How does a binder grip a surface where aromatic rings, prolines and methionines lie among acidic side chains and backbone groups that need hydrogen bonds? That is the problem posed by this site on a DUF1292 domain-containing protein from Pedobacter, formed mostly from strands, with loops and a stretch of helix alongside.

The target sequence is: MENFNIQLLEKDYTIEPQENGTFRIFEGEEKIGVIYPEPGDLAIEWKTMDDLEEGFVAQIGELISEHNM

The starting binder is a nanobody: DVQLVESGGGLVQAGGSLRLSCAASGFTVNDYAMYWGRQAPGKGREWVSGILPGTDDAAYASSVKGRFTISRDNAKNTLYLQMNNLKPEDTALYYCAKPDVSGSIKFYWGQGTQVTVSS

Predicted complex (target, then binder):
Amino acid sequence: MENFNIQLLEKDYTIEPQENGTFRIFEGEEKIGVIYPEPGDLAIEWKTMDDLEEGFVAQIGELISEHNM
Amino acid sequence: DVQLVESGGGLVQAGGSLRLSCAASGFTVNDYAMYWGRQAPGKGREWVSGILPGTDDAAYASSVKGRFTISRDNAKNTLYLQMNNLKPEDTALYYCAKPDVSGSIKFYWGQGTQVTVSS
Repeated sequence: MENFNIQLLEKDYTIEPQENGTFRIFEGEEKIGVIYPEPGDLAIEWKTMDDLEEGFVAQIGELISEHNM
Repeated sequence: DVQLVESGGGLVQAGGSLRLSCAASGFTVNDYAMYWGRQAPGKGREWVSGILPGTDDAAYASSVKGRFTISRDNAKNTLYLQMNNLKPEDTALYYCAKPDVSGSIKFYWGQGTQVTVSS
């Protein structure tokens, strides 16, 4: 699995997929957190145990999902 | 090959307890986020609980929080769901799940184990 870049609100982020089912999020070289997909009733729900806003996590998660389509 | 085999289901009276097991092969349970789900007759699948890799951090659906506990035994490569104070609405086929994020995000599910709670 390879790192890839996404852009949200004119900022670039590097996404590092982990075999463990989680995604490490970087801004430049700085790790800003980890997010993970949960199987929801109708759709994947993106969550984090880090201090990140739910809206941000959901938007990053959506871009991750679209990257692999 | 990834394989998940659930066991420990059965018939139990309301208020009772059961412990479900999910024996995994083809991967190390502690290395992955792992989930429990359930499906009641005539309904869609419902997420029940999840546990993060390498830690005991866990999350629960509101309907089971305080009654169910997810855990794992690394020596046995097995995921557990301890279910206490069972209610008739907990009646369902219970299955565990493993994420695969190497491409499009997907989940592997086991065949499930039936839990039936009589009133």

Both chains are numbered sequentially, without an antibody numbering scheme. Every structure and binding outcome here comes from computation, not experiment. Each candidate is made from the incumbent, the best design so far, and compared with it. Substitutions are always in the binder, whose recognition loops are CDR1, CDR2 and CDR3.

The first candidate changes Leu52 to His and Gly103 to Leu. Leu52, in CDR2, rests against target Tyr36 and Met49, while the backbone of Gly103, in CDR3, hydrogen-bonds to target Asn68. Carrying both substitutions, the binder is predicted to attach far less firmly. No reliable complex emerges. A polar ring may suit the patch at 52 poorly, or leucine may crowd the loop at 103, but the effects cannot be separated.

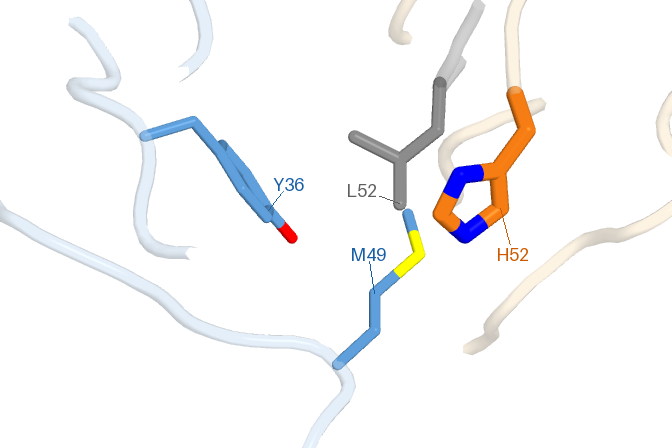
Leu52 to His, with the old side chain in gray, the new one in orange, and target Tyr36 and Met49 in blue. Only one of the repeated predictions is pictured each time, with dashes for its possible hydrogen bonds; the discussion ignores those that don't recur across predictions.

The next candidate changes Gly103 to Tyr alone, adding a ring where the backbone meets target Asn68. Relative to the incumbent, this is predicted to disfavor complex formation. Tyr103 gives up that bond, lies against target Met1 and Pro17, and hydrogen-bonds to the backbone of target Glu2. Binder Val101 loses target Gly21 and Phe23, suggesting a loop rearrangement that costs more than the new contacts repay.

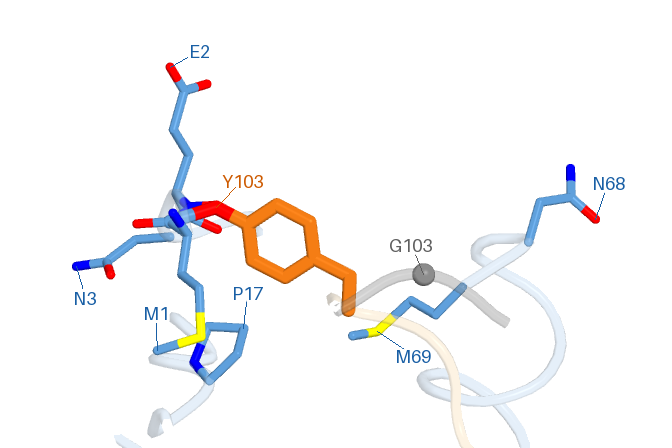
Gly103 to Tyr, with target Met1, Glu2, Pro17 and Asn68.

Leu52 to Tyr comes paired with Ser104 to Asn. The leucine covers target Tyr36 and Met49, and the CDR3 serine hydrogen-bonds to the backbone of target Asn68. With this pair on the binder, predicted binding is down. Tyr52 keeps both partners, reaches target Val34 and bonds to the target's Met49 backbone, but Asn104 only grazes target Asn68 and Met69. Binder Ser102 also loses target Met1. Extra contacts at one position evidently need not improve the whole.

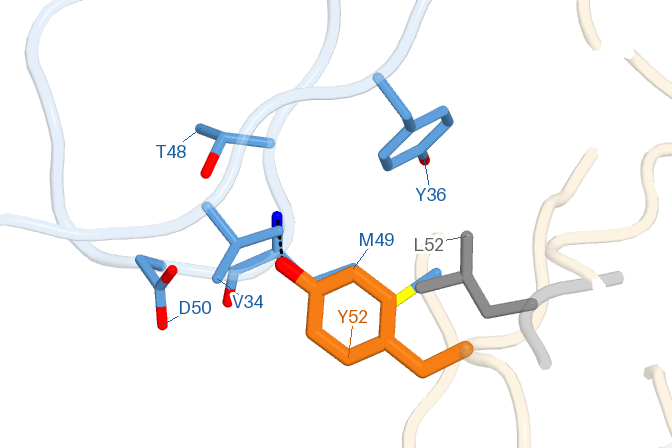
Leu52 to Tyr, with target Val34, Tyr36 and Met49.

Ile105 to Trp enlarges a CDR3 side chain that sits among target Phe23, Pro37, Ile44 and Trp46. The computed verdict on binding: greatly worsened. The model cannot place this binder with confidence. Tryptophan is hydrophobic like those neighbors, so the likely difficulty is fitting a broad, rigid ring into a space suited to isoleucine.

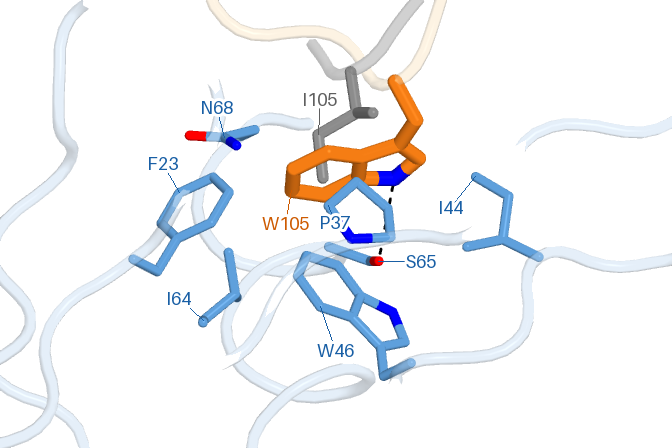
Ile105 to Trp, with target Phe23, Pro37, Ile44 and Trp46.

Further along CDR3, Phe107 to Pro replaces a ring that lies against target Pro37 and Pro39. The resulting complex is predicted to hold together far less tightly than the incumbent's, and its geometry is uncertain. Aromatic faces stack well on proline rings, and the substitution probably forfeits this while also constraining the binder's backbone.

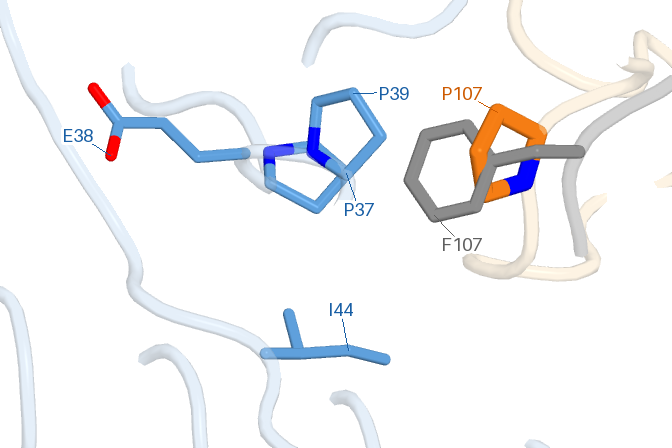
Phe107 to Pro, with target Pro37, Glu38 and Pro39.

Another candidate combines Tyr32 to Arg with Phe107 to Met. Tyr32, in CDR1, leans on target Glu19 and Asn20, and Phe107 on target Pro37 and Pro39. Once both are introduced, the nanobody is expected to become a much weaker binder. No dependable structure shows whether arginine reaches the glutamate. Losing either aromatic surface could be responsible.

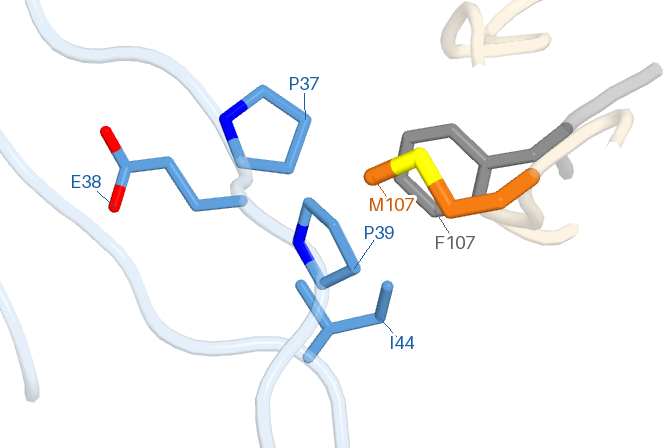
Phe107 to Met, with target Pro37, Pro39 and Ile44.

Pro53 to Tyr and Ser104 to Gly follow. The CDR2 proline touches target Asn20 and Thr22, and the serine bonds to the target's Asn68 backbone. Carrying these, the binder is predicted to attach less firmly. Tyr53 finds no new partners, Gly104 only brushes target Asn68, and binder Gly103 loses its bond to that residue. Both substitutions allow more backbone freedom, which may make the loops costlier to order.

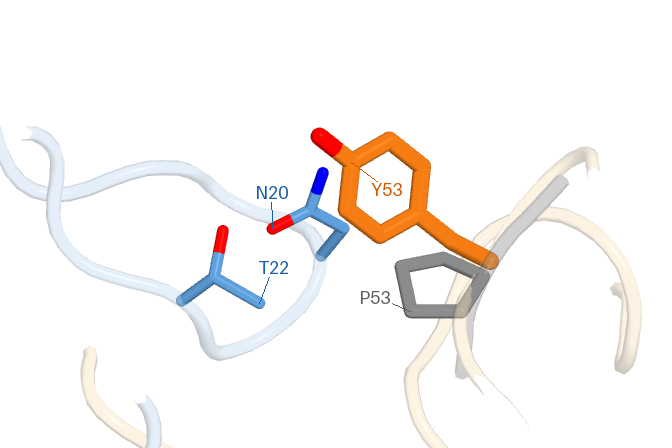
Pro53 to Tyr, with target Asn20 and Thr22.

Pro99 to Asn alters the start of CDR3, where the proline ring meets target Gly21. Relative to the incumbent, it seems in the model to strongly disfavor complex formation. No trustworthy bound arrangement is found. Glycine allows a close approach to the target's backbone, and proline may both fit there and brace its own loop.

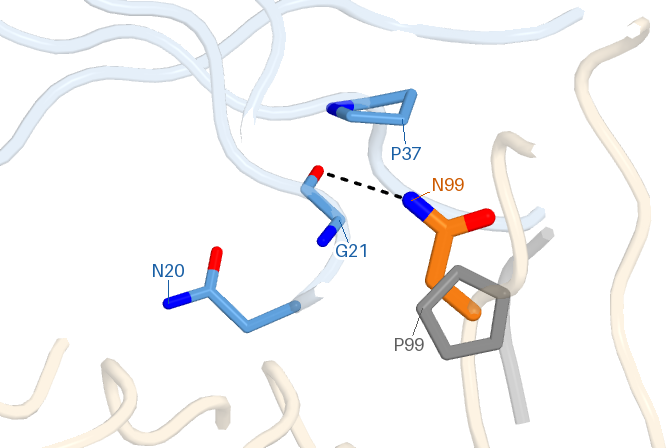
Pro99 to Asn, with target Asn20, Gly21 and Pro37.

Ser104 to Asp puts a carboxylate in place of the hydroxyl that bonds to the target's Asn68 backbone. With it on the binder, predicted binding is about flat, and the incumbent stays. Asp104 makes only glancing contact with target Asn68 and Met69, while binder Asp57 picks up target Met49. The serine's bond therefore looks dispensable, and its loss alone is unlikely to explain the earlier pairs.

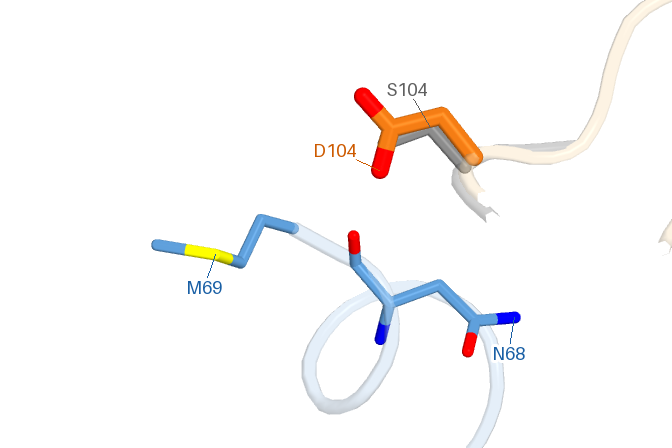
Ser104 to Asp, with target Asn68 and Met69.

Ile105 to Phe with Phe107 to Leu exchanges aliphatic and aromatic character between two positions, the first facing the cluster around target Phe23 and Trp46, the second facing target Pro37 and Pro39. The predicted verdict: binding is much worse. The complex cannot be modelled reliably. Since overall hydrophobicity hardly changes, shape at one or both positions probably matters.

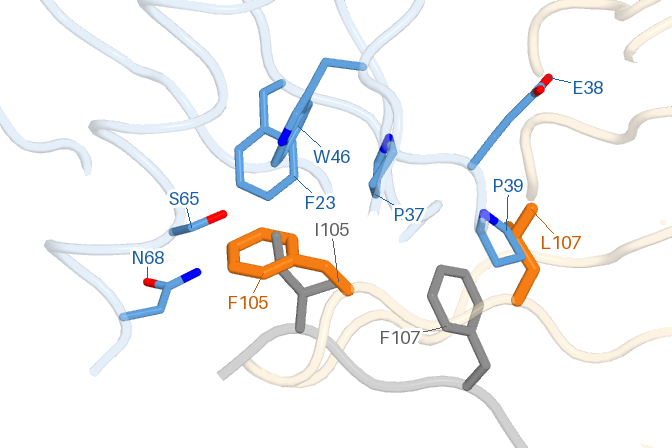
Ile105 to Phe and Phe107 to Leu, with target Phe23, Pro37, Pro39 and Trp46.

Val101 to Arg and Ile105 to Glu bring charges into CDR3. Val101 touches target Gly21 and Phe23, beside the hydrophobic cluster that holds Ile105. This variant is predicted to bind less tightly than the incumbent. Arg101 finds no lasting partner. Glu105 keeps target Ile44 and Trp46 and hydrogen-bonds to Ser65 and Asn68 in the target's helix, but leaves target Phe23 and Pro37. The polar bonds may only partly compensate for the lost nonpolar packing.

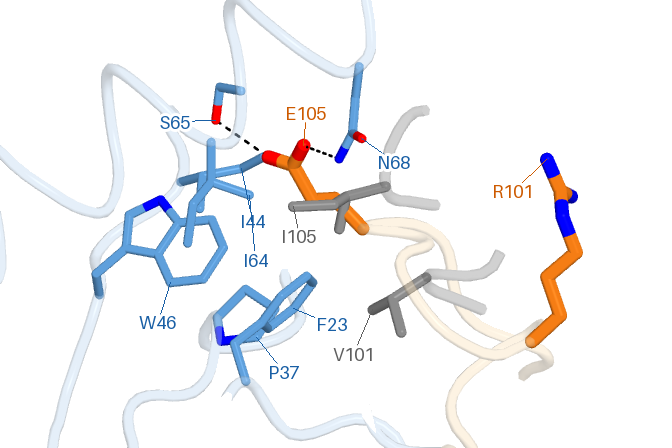
Ile105 to Glu and Val101 to Arg, with target Phe23, Trp46, Ser65 and Asn68.

Tyr32 to Phe removes a hydroxyl beside target Glu19 and Asn20, and in the same candidate Leu52 to Met sets an unbranched chain by target Tyr36 and Met49. Once these are introduced, the nanobody is predicted to become a tighter binder, and it takes over as the incumbent. Both residues keep their partners. Binder Tyr35 gains target Tyr36 and binder Phe107 gains target Ile44, while binder Trp47 loses target Pro39. Flexible methionine may settle better on its patch, but the contacts offer no clear explanation, and neither substitution can be credited alone.

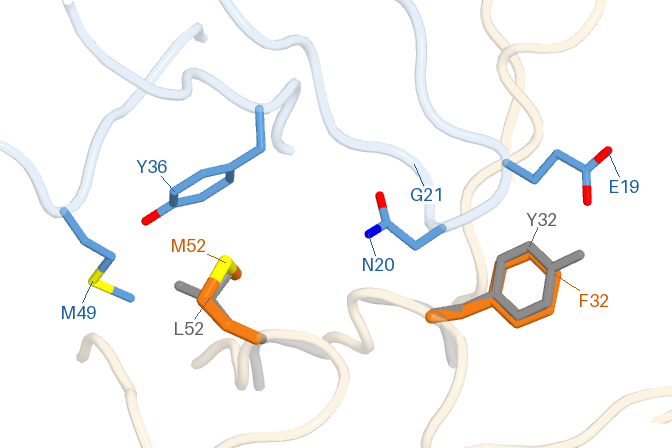
Tyr32 to Phe and Leu52 to Met, with target Glu19, Asn20, Tyr36 and Met49.

On this background, Tyr35 to Ser shrinks a CDR1 residue that lies across target Tyr36, Glu38 and Pro39 and bonds to the target's Pro37 backbone. Carrying it, the binder is predicted to attach more firmly, so Ser35 joins Phe32 and Met52 in the incumbent. The ring's packing is gone and binder Phe107 loses target Ile44, but both Ser35 and the binder's framework Trp47 now hydrogen-bond to target Glu38. The smaller residue plausibly makes room for that carboxylate to meet these donors.

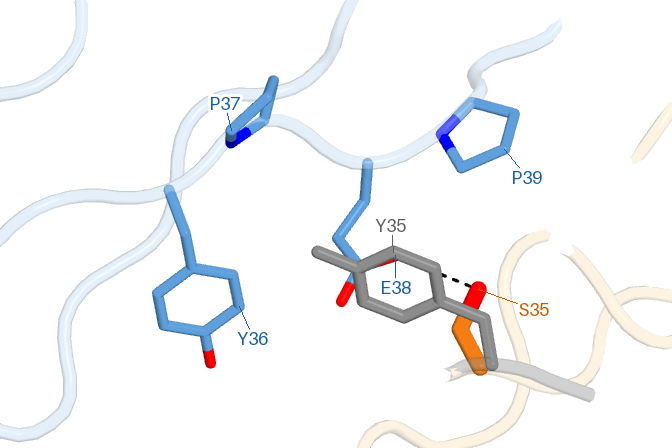
Tyr35 to Ser, with target Tyr36, Pro37, Glu38 and Pro39.

Pro99 to Leu places a larger nonpolar side chain opposite target Gly21. Relative to the new incumbent, it is predicted to disfavor complex formation sharply, and no convincing placement results. With polar asparagine and nonpolar leucine both faring badly, proline's compact shape or backbone restraint is the likelier requirement.

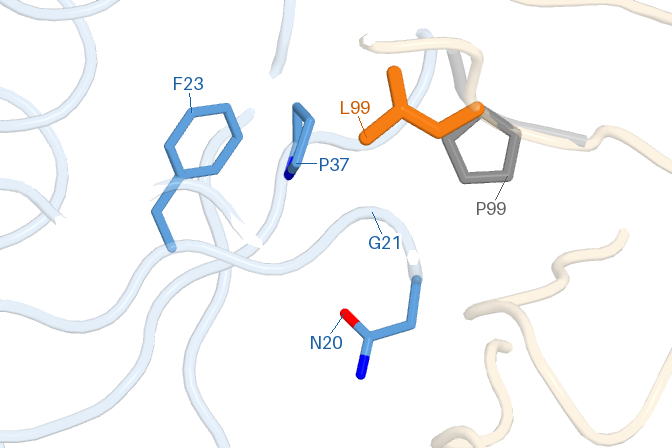
Pro99 to Leu, with target Asn20, Gly21 and Phe23.

Ile105 to Asn offers an amide of roughly similar size to target Phe23, Pro37, Ile44 and Trp46. With it on the binder, computed binding is far down. The bound structure is unresolved, but an amide in this cluster would probably shed water without finding adequate hydrogen bonds in return.

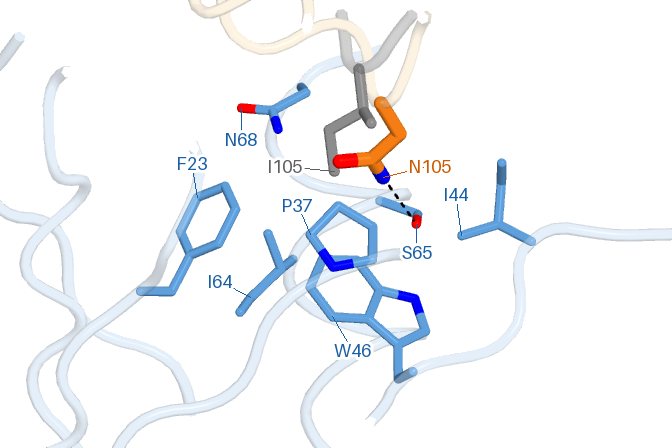
Ile105 to Asn, with target Phe23, Pro37, Ile44 and Trp46.

Phe107 to Glu replaces a ring that now spans target Pro37, Glu38 and Pro39. The modelled verdict on binding: severely worsened. There is no dependable geometry to inspect, though glutamate lacks a flat face for the prolines and may be repelled by target Glu38.

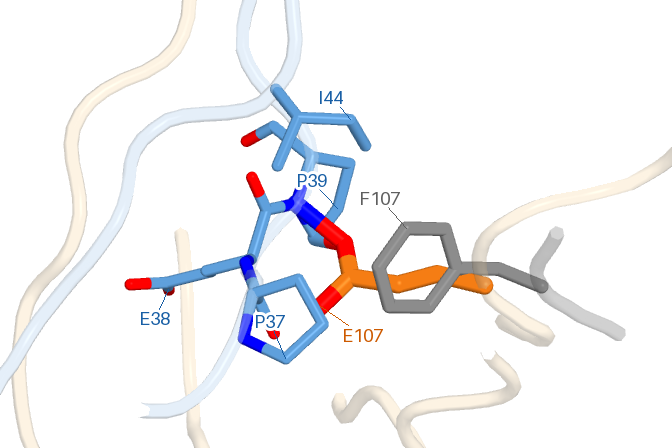
Phe107 to Glu, with target Pro37, Glu38 and Pro39.

Ile105 to Thr keeps the branching of the residue lodged among target Phe23, Pro37, Ile44 and Trp46, but shortens it and adds a hydroxyl. This complex is predicted to be far less tight than the incumbent's. Thr105 retains only target Trp46, and binder Val101 loses target Gly21 and Phe23 as Ser102 takes up contact with target Gln18 and Glu19. Underfilling the cluster appears to shift the surrounding loop.

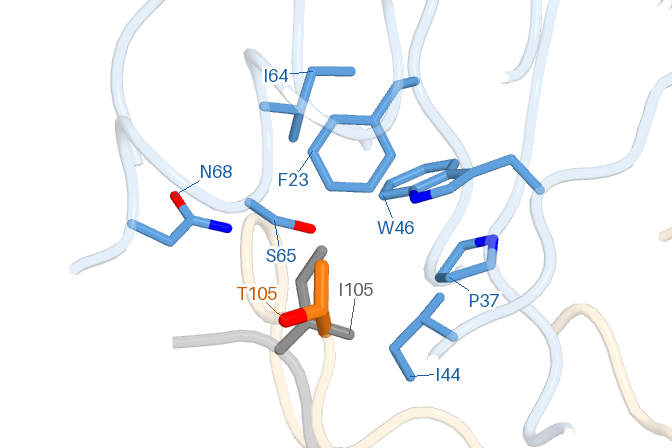
Ile105 to Thr, with target Phe23, Pro37, Ile44 and Trp46.

Phe107 to Leu, this time alone, puts an aliphatic group over target Pro37, Glu38 and Pro39. Once it is introduced, the nanobody is expected to be a much weaker binder. Leu107 touches target Glu38, Pro39 and Ile44 but misses Pro37. Framework contacts grow, yet binder Phe32 loses target Glu19 and binder Ser104 loses its bond to target Asn68. Hydrophobicity apparently cannot stand in for the flat ring.

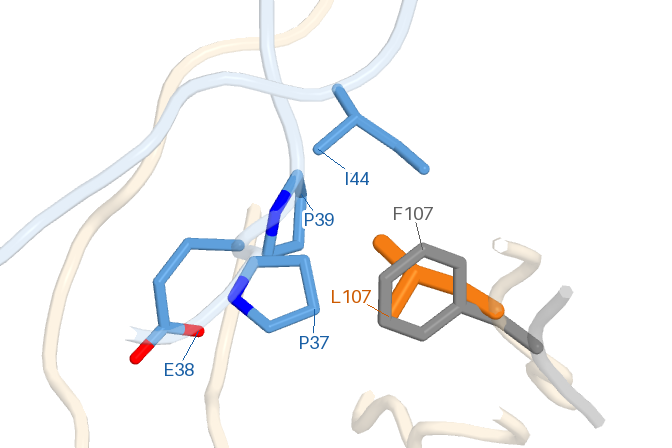
Phe107 to Leu, with target Pro37, Glu38, Pro39 and Ile44.

The best design overall carries Tyr32 to Phe, Tyr35 to Ser and Leu52 to Met. It is predicted to bind far better than the starting nanobody, with a confidently modelled interface.

Its sequence is: DVQLVESGGGLVQAGGSLRLSCAASGFTVNDFAMSWGRQAPGKGREWVSGIMPGTDDAAYASSVKGRFTISRDNAKNTLYLQMNNLKPEDTALYYCAKPDVSGSIKFYWGQGTQVTVSS

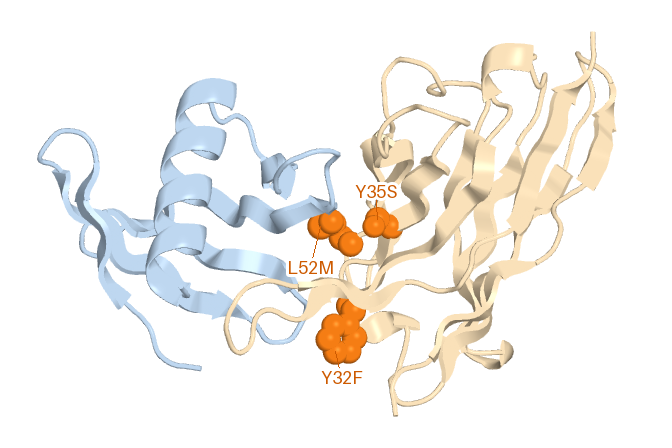
The whole final complex, with the target in pale blue, the binder in pale orange, and binder Phe32, Ser35 and Met52 as orange spheres.

Against this target, the predictions favor a closely fitted CDR3: isoleucine at 105 to fill the cluster of target Phe23, Pro37, Ile44 and Trp46, phenylalanine at 107 across target Pro37 and Pro39, and proline at 99 against target Gly21, with Val101 alongside. Around that core they favor a small hydrogen-bond donor at 35, joining binder Trp47 at target Glu38. They also favor, as a pair, phenylalanine at 32 by target Glu19 and Asn20 and methionine at 52 on target Tyr36 and Met49. Backbone hydrogen bonds from binder Ala33 to target Asn20 and from binder Arg45 to target Asp41 support the modelled interface, and position 104 accepts aspartate about as well as serine.

The predictions argue against bulky rings or polar groups at 105, removing the aromatic ring at 107, replacing Pro99, and putting a large side chain at 103. They reward designs that preserve the fit of CDR3 and adjust CDR1 and CDR2 around it.